# Substitutions in a minibinder against a polymerase beta nucleotidyltransferase domain

The starting design is an 89-residue helical minibinder, modelled with its second and third helices against a bacterial polymerase beta nucleotidyltransferase domain-containing protein.

Target sequence: MYKRKLSDMDKKEFINTISDIICLKKDMMFAYIFGSFISKDEFNDIDIGVYINDIEEGTILKYELELECELEAIIRIPVDVRIINNAPISFVYNILRNKVLILDNDKDLRSDFEGLIYKKYFDIQYLRNEYLREIVNAAI

Starting design: SGPEEYLEKAKKEVKEIAERNPEAEPKLLDVIETAKVYKEMPNGIPPLKKFRHRLEKMIADDSYSEEEKKFFRTMLEATKKAIEEKEAQ

Folding the sequences together gives this model.
Amino acid sequence: MYKRKLSDMDKKEFINTISDIICLKKDMMFAYIFGSFISKDEFNDIDIGVYINDIEEGTILKYELELECELEAIIRIPVDVRIINNAPISFVYNILRNKVLILDNDKDLRSDFEGLIYKKYFDIQYLRNEYLREIVNAAI
Amino acid sequence: SGPEEYLEKAKKEVKEIAERNPEAEPKLLDVIETAKVYKEMPNGIPPLKKFRHRLEKMIADDSYSEEEKKFFRTMLEATKKAIEEKEAQ
């Protein structure tokens, strides 16, 4: 993979093209762009997180790879797609901290999902801190 | 020595992982089935190369366990062999 550099206008054009393609996917509820494409001057690929209605676990990888191939055929830049419905909490939290929303077909679902991710992430931090306190208190 | 040998090894590895973590089994079987689908496609070389790249990223991702990374390495070898086999045609 080669590092790439695009103007802000060219990045907006790619975002719009991606949005136009994915808005035709009936099962896609919302999607984000994240990673170096939006956060840095140079990037290798375009990272996309997608929430898919009624996704089956046995089809996730095939869906991701097929969508990557479809997008790459049009935009000619490497794309990494991740279905985030059940992705690890810390992975999704890091997306939510720095992303661009590019599709939103169900605002209430998206808001509930984001809220749940934040709650779970900070609950894990709380439990970890309680565990450490118990280890310190139990050390004799 | 072909991709089938590695695919059978991967199936055994999934069974071992599933004994300790049954919830992982559908995701790992999805990885095997994906390779088999693309191996059998007439124009399967482009999606196999994309899949190879995905496996390389998963092996480098420290959020996966060593058992899972071992499985991904087995699947990487199966995928490389499948690409070689199709390119020889």

Binder residues V31, T34, Y38 and F51 cover a hydrophobic patch formed by L61 and L65 on a target helix, while binder D30 hydrogen bonds to the backbone near that helix's start. Alongside, binder K50, R54 and K57 form salt bridges with an acidic surface comprising target D45, E64, E68, E72 and D80.

All structures and binding outcomes here are computed predictions, not measurements. Each candidate alters the current lead, the best binder so far, and its substitutions are carried forward only if it improves on that lead.

## 1. H53Y

The complex with the H53Y variant is predicted to be about as tight as the starting one. Neither side chain makes lasting contact with the target. The binder shifts and loses contacts with target K62 and V81, at no apparent net cost.

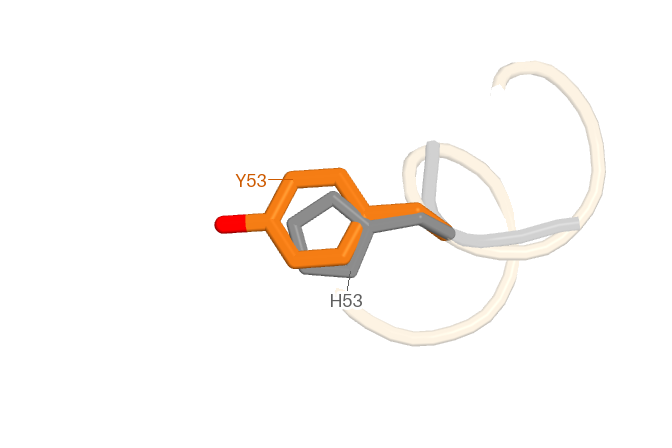
H53Y, old side chain gray and new orange, overlaid in the new pose, with no target residue (otherwise blue) close enough to draw. Dashes in these pictures mark polar contacts in a single prediction; the text counts only contacts that most of the models share.

## 2. R54M

The R54M variant is predicted to be a far weaker binder than the current lead. Arginine pairs with target E64 and E68 and hydrogen bonds to the backbone of target V81. Methionine can do neither, which may explain why the variant has no reliable placement.

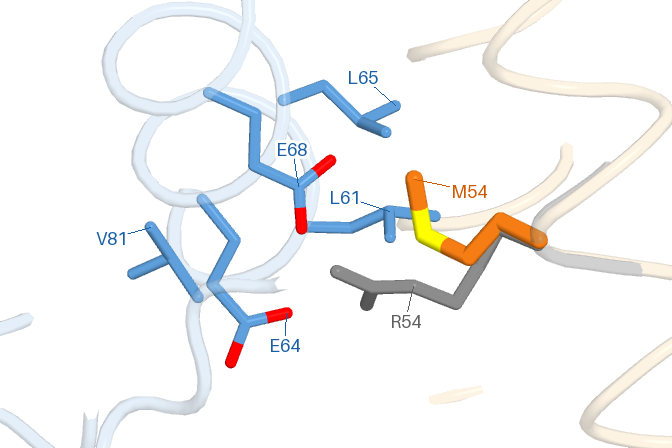
R54M on the earlier pose, beside target L61, E64, E68 and V81.

## 3. K27T and K57H

The binder with K27T and K57H is expected to underperform the current lead badly. Binder K27 has no lasting target contact, whereas K57 pairs with target D45 and D80. The variant's position is uncertain, and losing those salt bridges is a plausible cause, although neither substitution is tested alone.

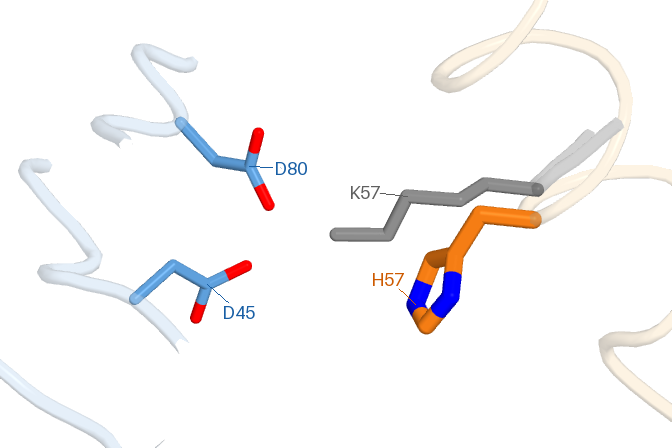
K57H on the earlier pose, beside target D45 and D80.

## 4. D30E

The D30E variant is predicted to bind more strongly, and it becomes the current lead. Glutamate still rests against target G58 and L61 and hydrogen bonds to the backbone of I60 and L61. The salt bridge to target K62 disappears, while binder Y38 gains a hydrogen bond to target E66.

The first turn of a helix exposes backbone NH groups that suit a carboxylate. Glutamate's extra methylene may let it reach them more comfortably.

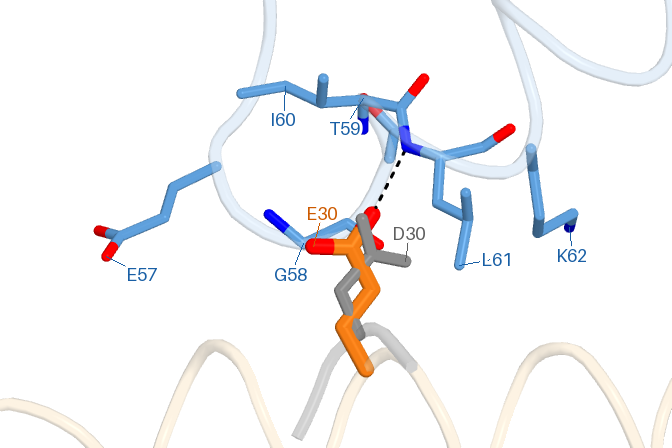
D30E beside target residues E57 through K62.

## 5. V31K and R54N

The complex with V31K and R54N is modelled as far less tight than that of the current lead. Binder V31 only grazes target L61, while R54 holds target E64, E68 and V81. Neither replacement keeps a stable contact, and the binder sits differently. Candidate 2 suggests that losing arginine could suffice, but V31K may contribute.

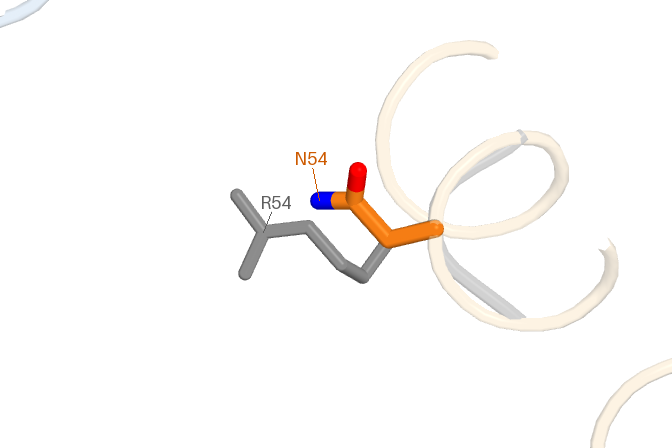
R54N overlaid in the new pose, with no target residue close enough to draw.

## 6. E30Q and Y38Q

The variant with E30Q and Y38Q is computed to be a much weaker binder. Binder Q30 hydrogen bonds to the backbone of target G58 instead of I60 and L61. Binder Q38 loses target E66 and only brushes L65, and binder P47 parts from target C69. Either substitution could be responsible.

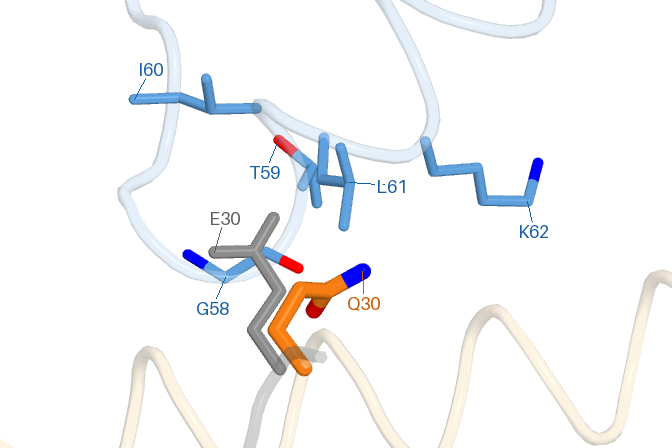
E30Q beside target residues G58 through K62.

## 7. K50W

The binder with K50W is predicted to fall far short of the current lead. Lysine forms salt bridges with target E68, E72 and D80 and a hydrogen bond to the backbone of V79. A bulky, neutral indole presumably suits this acidic site poorly, and no dependable arrangement emerges.

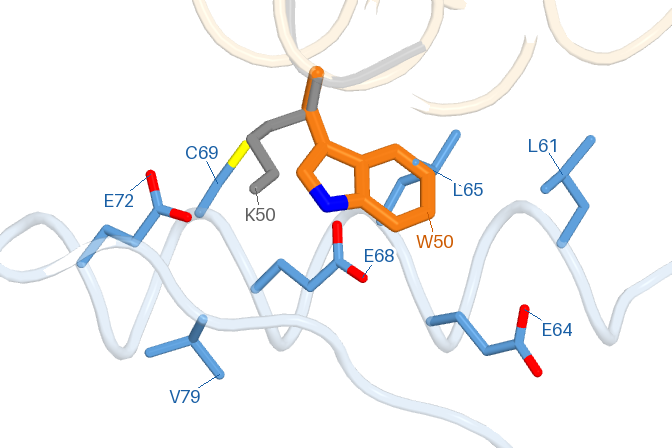
K50W on the earlier pose, near target E68, C69, E72 and V79.

## 8. F51R

The F51R variant is expected to bind far less strongly. Phenylalanine lies against target L61 and L65, whereas the arginine variant cannot be placed with confidence. Burying a charge against leucines is the likely penalty.

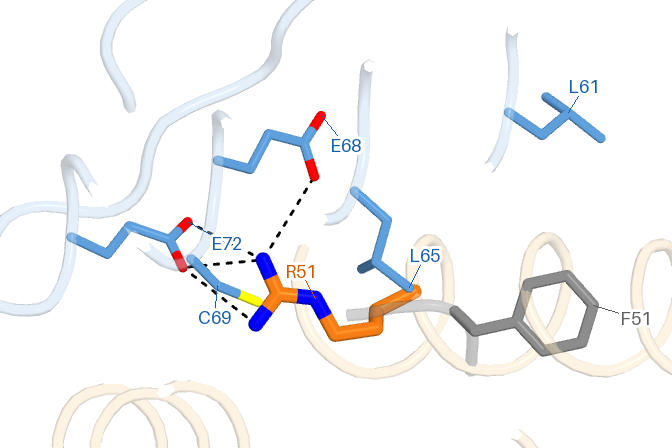
F51R with target L61, L65, E68, C69 and E72.

## 9. Y38R and K50M

The complex with Y38R and K50M is predicted to be much looser. Y38R puts a charge where tyrosine meets target L65 and E66, and K50M removes the charge that pairs with target E68, E72 and D80. The pose is unresolved, and the two effects cannot be separated.

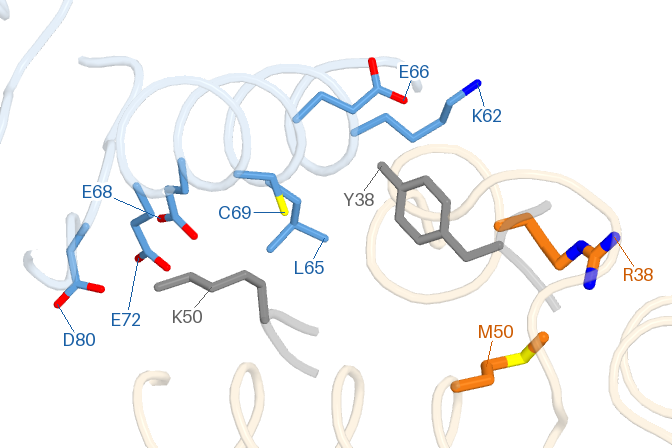
Y38R and K50M on the earlier pose, near target L65, E66, E68, E72 and D80.

## 10. R54K

The R54K variant is essentially no different from the current lead in predicted binding, so arginine stays. Lysine preserves the bonds to target E64, E68 and V81 and adds a salt bridge to D80. Elsewhere, binder E30 and V31 gain contacts while Y38 and P47 lose some. Set beside R54M, this suggests that positive charge matters more here than arginine's shape.

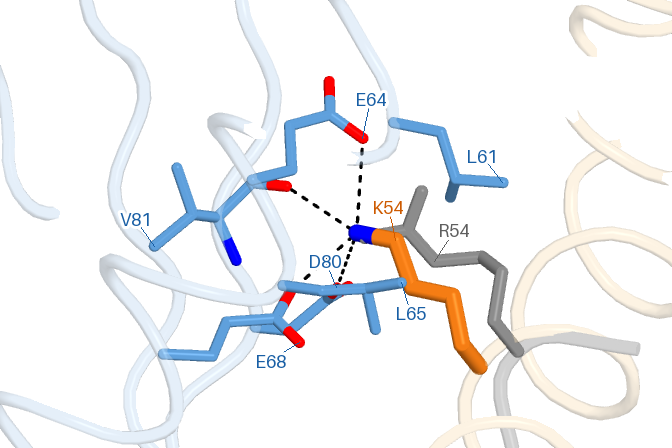
R54K among target L61, E64, L65, E68, D80 and V81.

## 11. Y6L

The binder with Y6L is computed to roughly match the current lead. This position lies on the binder's first helix, where neither residue engages the target, so little effect is unsurprising.

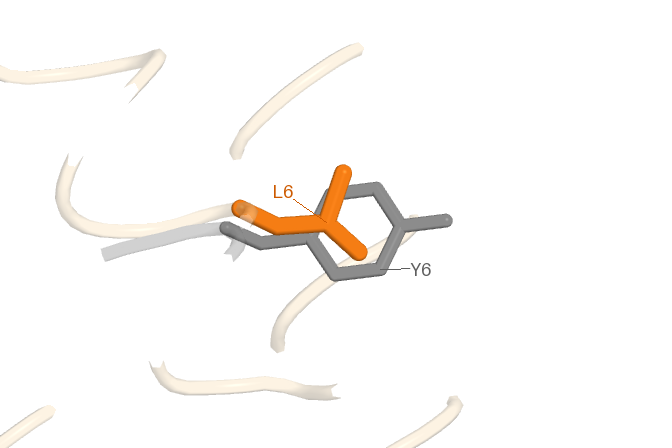
Y6L, with no target residue close enough to draw.

## 12. E30K

The E30K variant is expected to bind much less strongly. Glutamate accepts hydrogen bonds from the backbone of target I60 and L61, which lysine's ammonium group cannot do. Positive charge is also generally unfavorable at the start of a helix, consistent with the lack of a well-defined pose.

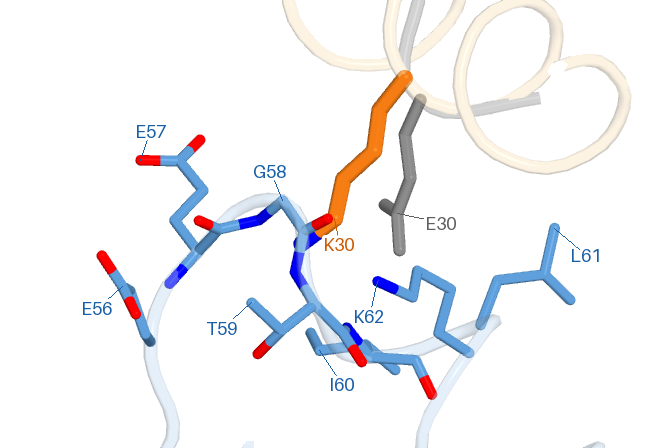
E30K on the earlier pose, beside target residues E56 through K62.

## 13. F51W

The complex with F51W is predicted to be far less tight. Tryptophan keeps contact with target L65 but loses L61, and neighboring binder contacts with target E66, C69 and E72 drop away. New contacts from binder K57 and S63 evidently do not compensate. The larger ring may crowd the interface.

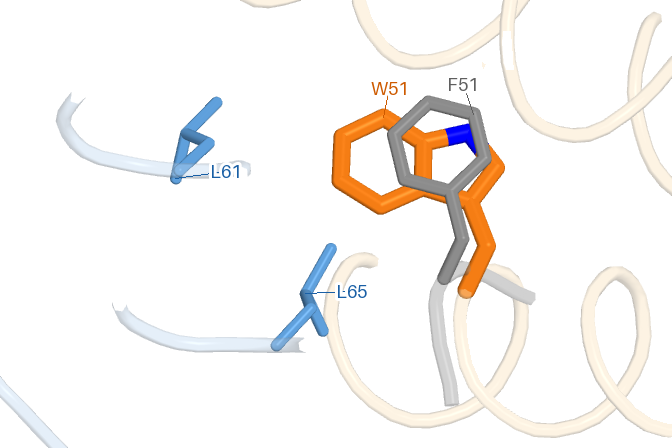
F51W beside target L61 and L65.

## 14. T34E

The T34E variant is modelled as a far weaker binder. Threonine nestles against target L61 and K62, but with glutamate the binder's placement becomes unreliable. A longer, charged side chain may fit this spot poorly despite the nearby lysine.

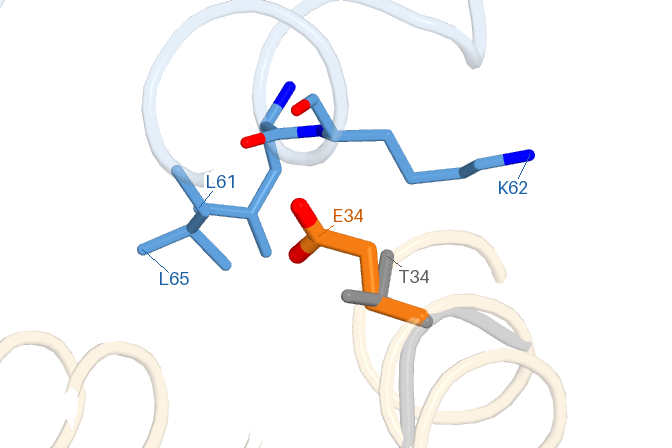
T34E on the earlier pose, beside target L61, K62 and L65.

## 15. Y38L and F51A

The binder with Y38L and F51A is predicted to outbind the current lead by a wide margin, and both substitutions join D30E in the new lead. The smaller residues make only light contact, binder L38 with target K62 and L65, and binder A51 with L65. The hydrogen bond to target E66 is gone, as is the salt bridge from binder K50 to target D80.

However, binder V37 now reaches target K62, and binder R54 lies against target E64 and L65. Removing two aromatic rings may let the helices settle better, although neither substitution can be credited alone.

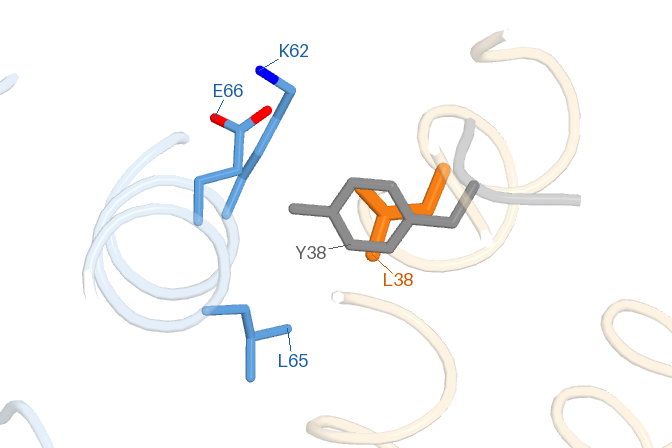
Y38L beside target K62, L65 and E66.

## 16. L38K

The L38K variant is predicted to bind far less strongly. Leucine only skims target K62 and L65, yet lysine leaves the binder without a credible pose. Repulsion from target K62 or the cost of a charge beside L65 could explain this.

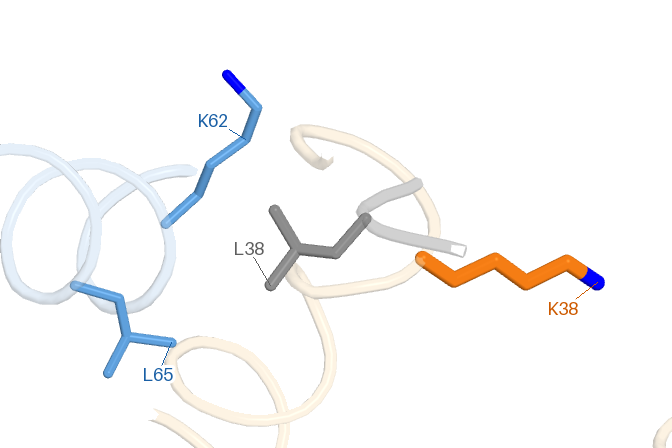
L38K on the earlier pose, beside target K62 and L65.

## 17. A51L

The complex with A51L is computed to be tighter, making this variant the current lead. Alanine scarcely reaches target L65, whereas leucine sits against it. Leucine plausibly adds hydrophobic contact without the bulk of an aromatic ring.

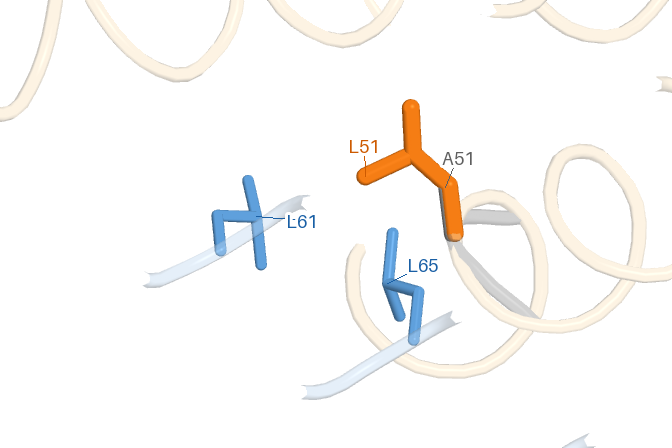
A51L beside target L61 and L65.

## 18. R54Q

The R54Q variant is expected to be a weaker binder. Glutamine gives up the bonds to target E64, E68 and V81, retaining only a glancing contact with L65. Any relief from removing a positive charge near target R82 appears too small to compensate.

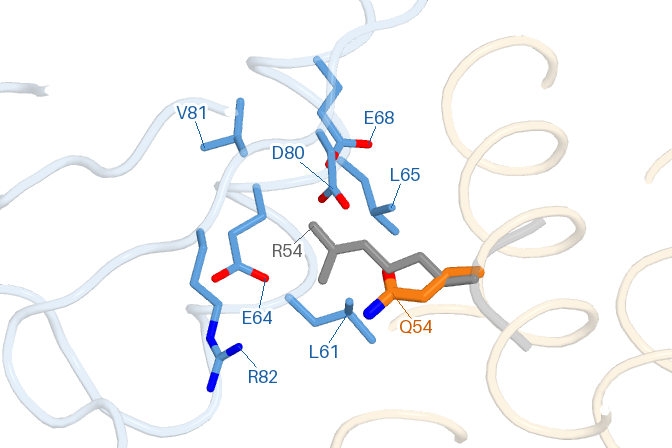
R54Q near target E64, L65, E68, V81 and R82.

## 19. T34L

The binder with T34L is predicted to underperform the current lead by a large margin. Like threonine, leucine meets target L61 and K62, but binder V31 loses its contact with the former, and V37 and L38 with the latter. Although binder E30 gains contact with target T59, the larger residue may prop its neighbors away from the surface.

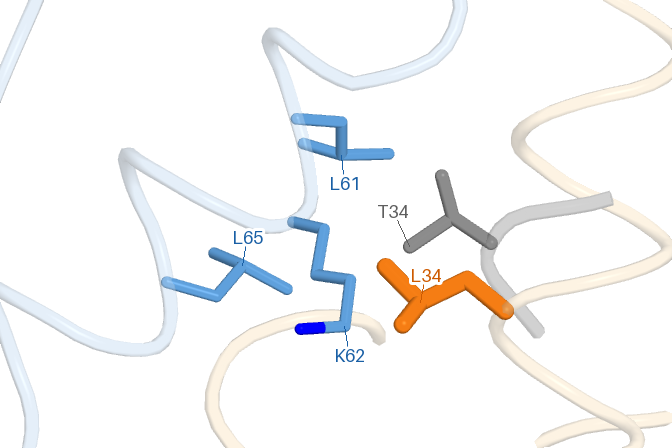
T34L beside target L61, K62 and L65.

## What the target wants from a binder

The best design is candidate 17, which differs from the start by D30E, Y38L and F51L. It is predicted to bind far more strongly than the start, with a confidently modelled interface.

Final design: SGPEEYLEKAKKEVKEIAERNPEAEPKLLEVIETAKVLKEMPNGIPPLKKLRHRLEKMIADDSYSEEEKKFFRTMLEATKKAIEEKEAQ

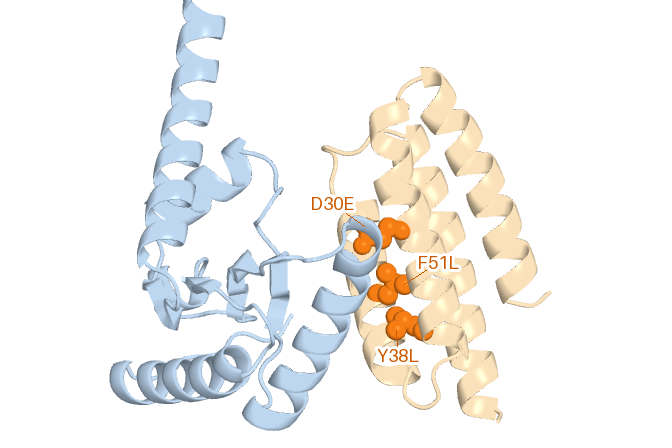
The final complex, target pale blue and binder pale orange, with side chains that differ from the start as orange spheres.

The predictions favor positive charges facing the target's acidic surface: binder K50 against target E68 and E72, arginine or lysine at binder position 54 against target E64 and E68, and, on less direct evidence, binder K57 against target D80. At binder position 30 they favor glutamate, which accepts hydrogen bonds from the backbone of target I60 and L61.

Over target L61, K62 and L65, the predictions favor uncharged side chains of modest size: threonine at binder position 34 and leucines at 38 and 51, supported by V31 and V37. They disfavor charge at 34, 38 or 51, extra bulk such as leucine at 34 or tryptophan at 51, lysine at 30, and loss of the positive charge at 50 or 54.